A tryptophan on a helix marks this site on the target, a SnoaL-like domain-containing protein, along with several phenylalanines and acidic residues. The binder is a nanobody. Every binding verdict here is inferred from modelled interfaces, so structures and outcomes alike are computed, not measured.

Target: MTLNTPKTWDELPPTITTYLTAHEAKDAATAITVFAPDAVVTDEGHTYRGHDSISDWLCNAASEFSFTTEFVGATTPEAGGVDVVQHLEGDFPGGTADLHFRFTLDGALITRLVIEP

Starting nanobody: QVQLVESGGGLVRPGGSLRLSCAASGSTISLYPLGWYRQAPGKQRELVARIDHEGSTNYADSVKGRFTISRDNAKNAVYLQMNSLKPEDTAVYYCNALYVSRGVHQYWGQGTQVTVSS

This is the structural model for those sequences.
Amino acid sequence: MTLNTPKTWDELPPTITTYLTAHEAKDAATAITVFAPDAVVTDEGHTYRGHDSISDWLCNAASEFSFTTEFVGATTPEAGGVDVVQHLEGDFPGGTADLHFRFTLDGALITRLVIEP
Amino acid sequence: QVQLVESGGGLVRPGGSLRLSCAASGSTISLYPLGWYRQAPGKQRELVARIDHEGSTNYADSVKGRFTISRDNAKNAVYLQMNSLKPEDTAVYYCNALYVSRGVHQYWGQGTQVTVSS
């Protein structure tokens, strides 16, 4: 839950839906195109800066578990950006989790992405 | 990559207590579920206790009421207090961290032996 009105998938910026679709398909070539050259990604507490680092991160998305991802909703925090929640369900311990993808955009490009539960 | 190192195992008589510690390094564990698993010779590794990032816990039926999992995010550590130990608790105990991120990954420690014997 967030400070702003929930958004549906169709209300998301195309930049974000392009990233999320490419993420689900493990399509790093498409995913990198929506990041600004100096973008910063934070995932698992590690920071990836710039296209080379983010590209490596995108390509190393292996998982030892099988799971599905379902879009739950998105909100626009007071500080700006878009906070997307996805629900994960699979064969990992606990079986379910909610995961936040917090985007900061500049025009049609992602400048910052933070992924955390 | 996070590295997990267990300590606190040993030999204890039935009815005794032990406290296992797991120190994490290389990454913070504060956002992720943590757990303790055990494996006795010839058996599959089994869940003993799990604690999520909000502090919610889950225990195997065989240890409920005797074992307590806790976490200390400031020390990047997870603990297992084991009371009223029984011979059937004898096993190697493993620390586990479940990193829920773009992928889902788990990390294991090397294990620490707990032996409950007269």
């Amino acid at each position: 839950m967030t400070l702003n009105t929930p958004k549906t998938w169709d209300e998301l910026p195309p930049t974000i839906t392009t990233y999320l679709t490419a993420h689900e398909a493990k399509d790093a070539a498409t995913a990198i195109t929506v990041f600004a050259p100096d973008a910063v990604v934070t995932d698992e507490g590690h920071t990836y800066r710039g296209h080379d680092s983010i590209s490596d991160w995108l390509c190393n998305a292996a998982s030892e578990f099988s799971f599905t991802t379902e879009f739950v909703g998105a909100t626009t925090p007071e500080a700006g950006g878009v906070d997307v929640v996805q629900h994960l369900e699979g064969d990992f311990p606990g079986g379910t989790a909610d995961l936040h993808f917090r985007f900061t955009l500049d025009g049609a490009l992602i400048t910052r992405l933070v992924i955390e539960p | 990559q996070v590295q997990l190192v267990e300590s606190g195992g040993g030999l204890v008589r039935p009815g005794g207590s032990l406290r296992l510690s797991c120190a994490a390094s290389g990454s913070t564990i504060s956002l992720y579920p943590l757990g303790w698993y055990r494996q006795a010779p010839g058996k599959q590794r089994e869940l003993v206790a799990r604690i999520d990032h909000e502090g919610s816990t889950n225990y195997a039926d065989s240890v409920k009421g005797r074992f307590t999992i806790s976490r200390d995010n400031a020390k990047n550590a997870v603990y297992l207090q084991m009371n009223s130990l029984k011979p059937e608790d004898t096993a190697v105990y493993y620390c586990n961290a479940l990193y829920v991120s773009r992928g889902v990954h788990q990390y294991w420690g090397q294990g620490t032996q707990v032996t409950v014997s007269s």

Numbering is sequential along each chain, with no antibody scheme. The nanobody's CDR3 makes most of the starting contacts: R102 lies against target H23, W57 and A61, while L98 and V104 share target F65 and F92. Changes are always to the binder, and the starting sequence serves as the working design.

Round 1. The predicted affinity of R50H/L98V/R102W/V104F, set against the working design, comes out far behind. No reliable pose emerges. All four original residues touch the target, including CDR2's R50 at target P93. Shortening L98 while enlarging V104 may spoil their fit against the phenylalanines, but no single change is isolated.

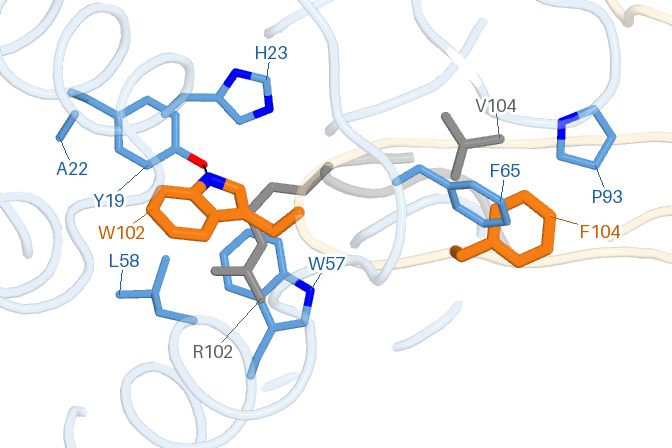
R102W and V104F near target H23, W57 and F65, with old side chains gray, new ones orange and target residues blue. Throughout, dashed lines are the polar contacts of just the one model drawn; only those that persist from model to model count as bonds in the text.

Round 2. Status of L31F/P33T/R102S/H105G: predicted affinity retained. S102 keeps target W57, gives up H23 and A61, and hydrogen-bonds to target D43. In CDR1, F31 rests more fully on target E116 and P117, and T33 makes no lasting contact. G105 loses histidine's bond to the target A62 backbone. Gains and losses apparently cancel, and the working design stays.

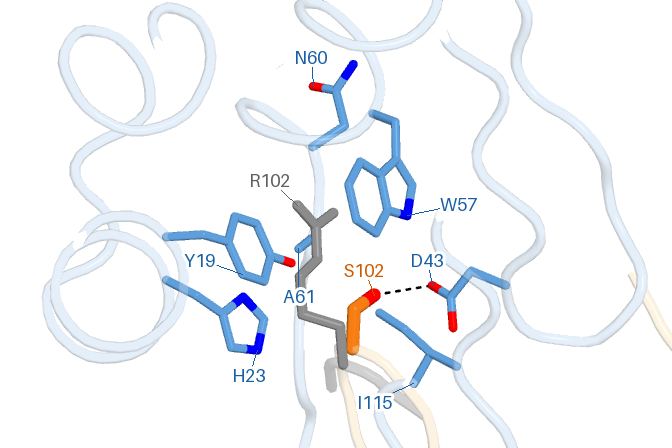
R102S with target H23, D43 and W57.

Round 3. If we introduce Y32L/H105R, the model shows steady binding. R105 trades the target A62 backbone bond for a salt bridge to target E44, a natural charge match. However, L32 drops tyrosine's contact with target P117, and binder Q106 loses a hydrogen bond to target E64. Neither change is kept.

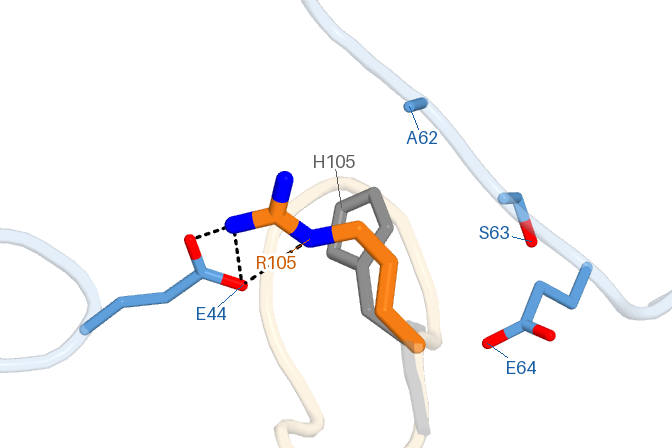
H105R with target E44 and A62.

Round 4. The computed affinity of G26N/L31F/Y99M/Y107W comes out behind. M99 still touches target E44, but N26 and W107 find no lasting partner, and F31 only grazes target P117. Binder R50 and L98 lose target P93 and F65 respectively, so the cost may lie away from the changed positions.

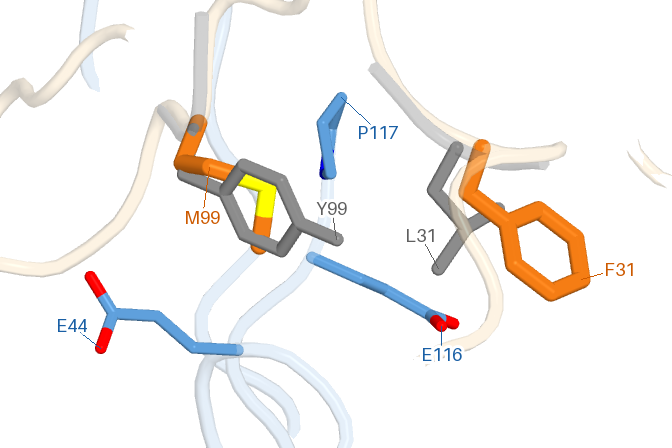
L31F and Y99M with target E44, E116 and P117.

Round 5. Status of S27E/R50V/Y99G/S101R: predicted affinity greatly diminished. The model cannot place this variant with confidence. Binder Y99 and S101 both lie against target E44 in the working design. Glycine removes one side chain and arginine may crowd the other position, while E27 could bring an unfavorable negative charge near that same glutamate.

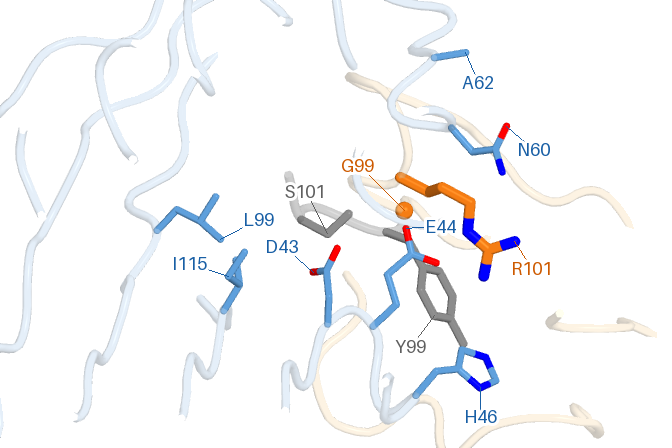
S101R and Y99G laid onto the earlier design's pose, with target D43 and E44.

Round 6. With L31I/L98A/Y99W/S101A, we see much looser predicted binding. There is no trustworthy pose to inspect. Alanine at 98 removes most of the side chain covering target F65, F92 and P93, and alanine at 101 lacks the hydroxyl that bonds to target E44. Either could contribute, as could the bulkier W99.

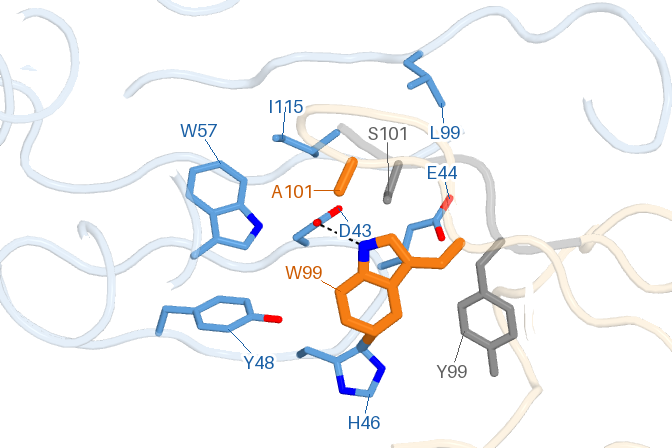
S101A and Y99W with target D43, E44 and L99.

Round 7. The modelled affinity of R50F/H53A comes out even. F50 lies on target P93 as arginine does, suggesting that this contact needs no positive charge. Neither histidine nor alanine at 53 holds a steady contact. The working design is unchanged.

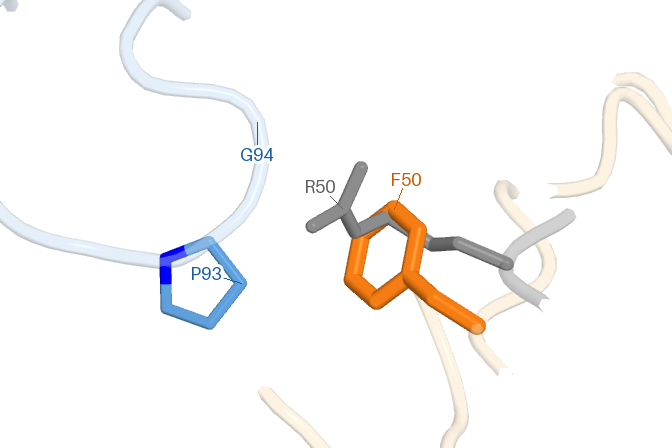
R50F with target P93 and G94.

Round 8. Status of L31I/Y32F: predicted affinity diminished. I31 settles on target P117, but F32 loses tyrosine's contact there, and binder Q106 loses a hydrogen bond and its packing with target E64. Round 3 tolerates similar losses, so the contacts explain this drop only partly.

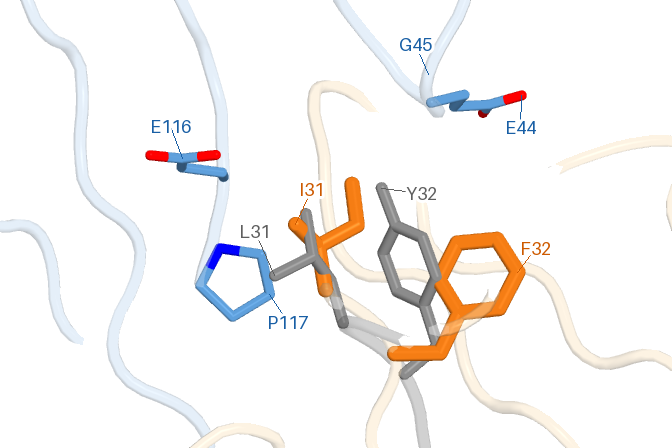
L31I and Y32F with target E44 and P117.

Round 9. If we introduce G103N/Q106G, the prediction is looser binding. N103 gains contact with target A61, A62 and S63, including a hydrogen bond to the A62 backbone. G106 keeps its backbone bond to target E64 but has no side chain to meet E64 or F65. That loss plausibly outweighs the gain.

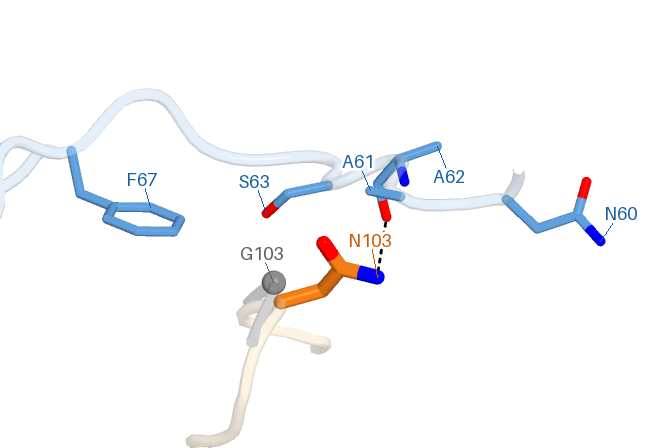
G103N with target A61, A62 and S63.

Round 10. The expected affinity of L31S/Y32F/S101N/V104W comes out far behind. No dependable pose results. Tryptophan may be too large for valine's place among target F65, F67 and F92, echoing phenylalanine in round 1. The larger N101 and the CDR1 changes could also matter.

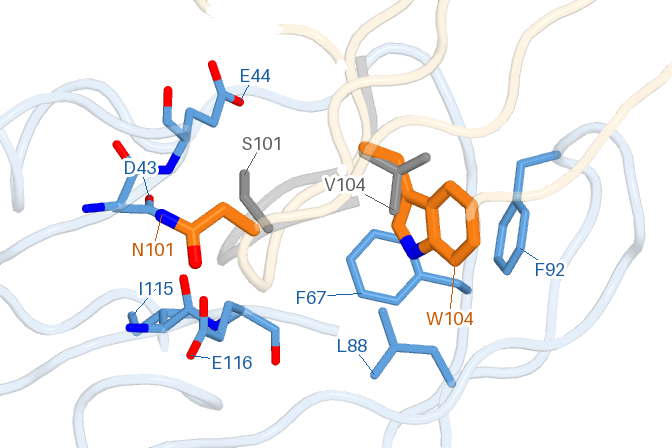
V104W and S101N laid onto the earlier design's pose, with target D43, F67 and F92.

Round 11. Status of G26L/L98I/R102M/V104N: predicted affinity sharply diminished. The placement is again uncertain. N104 puts a polar amide where valine meets the target's aromatic rings, a likely mismatch. M102 lacks the arginine group that can bond to the target W57 backbone, and I98 alters another hydrophobic contact.

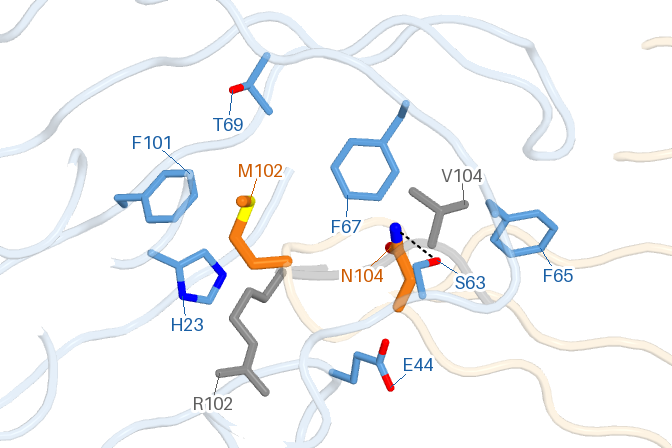
R102M and V104N with target H23, F65 and F67.

Round 12. With L31Y/L98G/S101T/Y107N, the model gives much looser binding. It finds no convincing pose. G98 strips away the leucine covering target F65, F92 and P93, and T101 adds a branch beside target E44. Every replacement of L98 so far accompanies a steep predicted loss, though always alongside other changes.

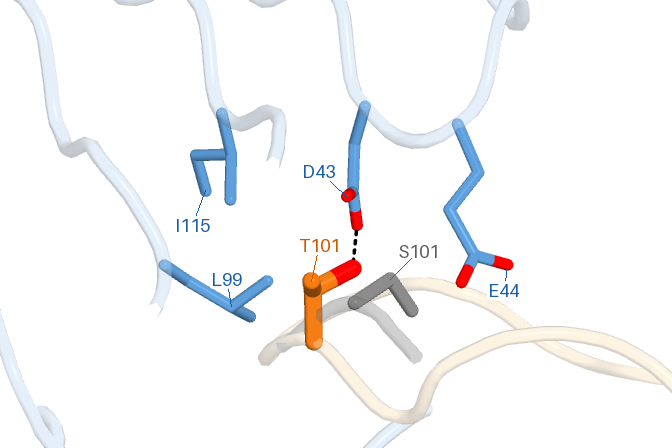
S101T with target D43, E44 and L99.

Round 13. The predicted affinity of V104I/H105L comes out ahead. I104 keeps valine's contacts with target F65, F67 and F92, reaches target L88, and adds a backbone bond to target E64. One extra carbon seems to fill this hydrophobic patch better. L105 exchanges histidine's backbone bond for packing along target A62, S63 and E64. The pair shares the credit and enters the working design.

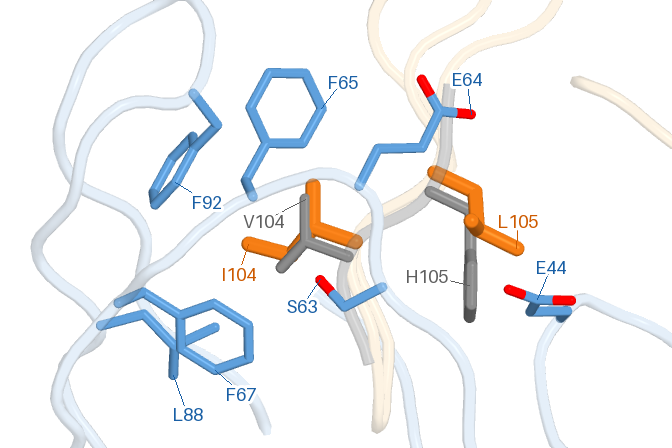
V104I and H105L with target E64, F65, F67, L88 and F92.

Round 14. Status of V100I/S101G: predicted affinity improved. I100 rests on target A97, which valine now only brushes. G101 gives up serine's hydrogen bonds to target D43 and E44, while the backbone of binder R102 gains one to D43. Glycine may give the loop room to settle, although I100 could equally drive the gain. Both are carried forward.

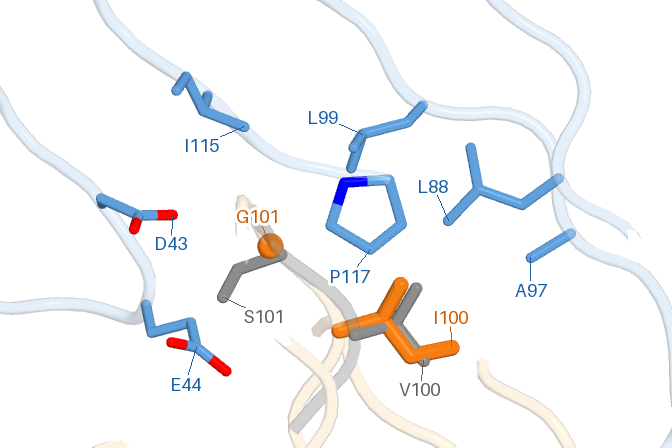
S101G and V100I with target D43, E44 and A97.

Round 15. If we introduce G101Y/R102H, we see far looser modelled binding. Y101 presses against target D43. H102 still touches target H23, W57 and A61, but loses the hydrogen bonds to D43 and to the W57 and L58 backbone. These polar links may matter more than added bulk, since serine in round 2 does bond to D43.

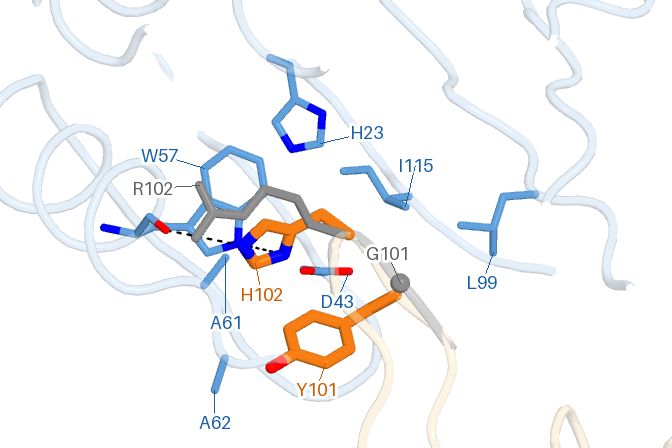
R102H and G101Y with target H23, D43 and W57.

Round 16. The computed affinity of I100N/G101P comes out far behind. The pose is too uncertain to read. Asparagine replaces a hydrophobic contact at target A97, and proline restricts the backbone where glycine leaves it flexible. Either might disturb the neighboring R102.

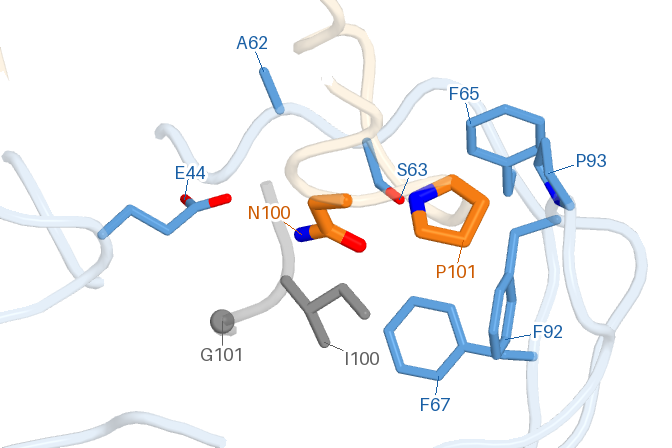
G101P and I100N laid onto the earlier design's pose, with target E44, F65 and F92.

Round 17. Status of S30R/P33D/D52T/G103L: predicted affinity improved. L103 lies across target N60, A61 and S63, where glycine makes only glancing contact. R30 grazes target E116, and D33 and T52 have no steady partners. Binder Y32 shifts from target P117 to a hydrogen bond with E44, as binder L31 and Y99 take up P117. Leucine's added surface is the most direct explanation, though it is not tested alone. All four join the working design.

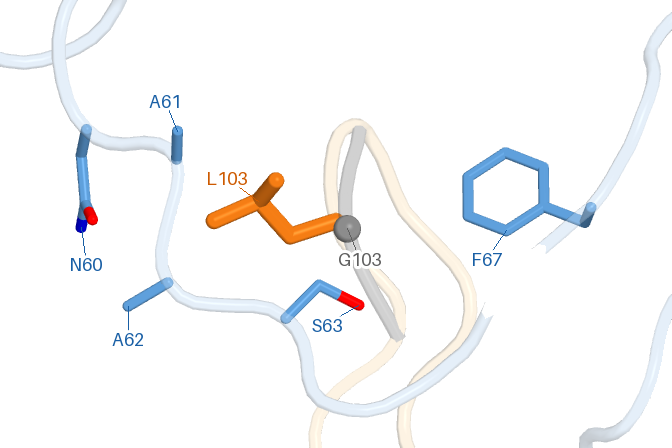
G103L with target N60, A61 and S63.

Round 18. With R50L/L98Y/L105F/Y107P, the prediction is much looser binding. No credible pose is found. Leucine cannot reproduce the hydrogen bond R50 now makes to the target P93 backbone, nor proline the one from Y107 to target E44. Tyrosine at 98 may also crowd target F65 and P93.

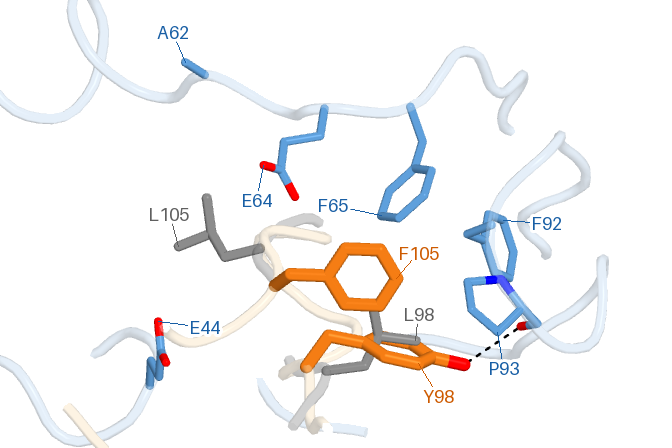
L98Y and L105F with target E44, F65 and P93.

The best design overall comes from round 17 and carries S30R/P33D/D52T/V100I/S101G/G103L/V104I/H105L. Its interface is confidently modelled, and its predicted binding is far better than at the start.

Final nanobody: QVQLVESGGGLVRPGGSLRLSCAASGSTIRLYDLGWYRQAPGKQRELVARITHEGSTNYADSVKGRFTISRDNAKNAVYLQMNSLKPEDTAVYYCNALYIGRLILQYWGQGTQVTVSS

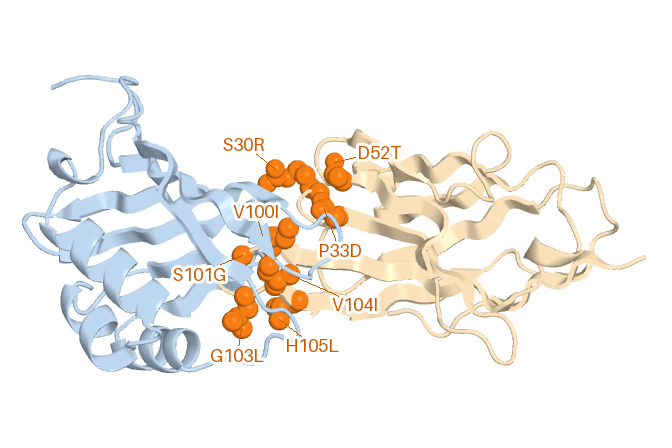
The whole final complex, with the target pale blue, the binder pale orange and side chains that differ from the start as orange spheres.

For this target, the predictions favor a CDR3 with medium-sized aliphatic side chains: L98 on target F65 and P93, I100 on target F92 and A97, L103 along target N60, A61 and S63, and I104 among the target's phenylalanines. They favor glycine at 101, followed by R102 packing on target W57 and hydrogen-bonding to the nearby backbone and D43. Around this core, binder Y32, Y99 and Y107 offer hydrogen bonds to target E44, Q106 meets target E64, and R50 holds target P93. Position 105 accepts varied chemistry, with leucine in the best design.

The predictions argue against replacing L98, putting aromatic or polar residues at 104, adding bulk or rigidity at 101, and removing the Q106 side chain. Because every round combines changes, these preferences are inferences from patterns across variants.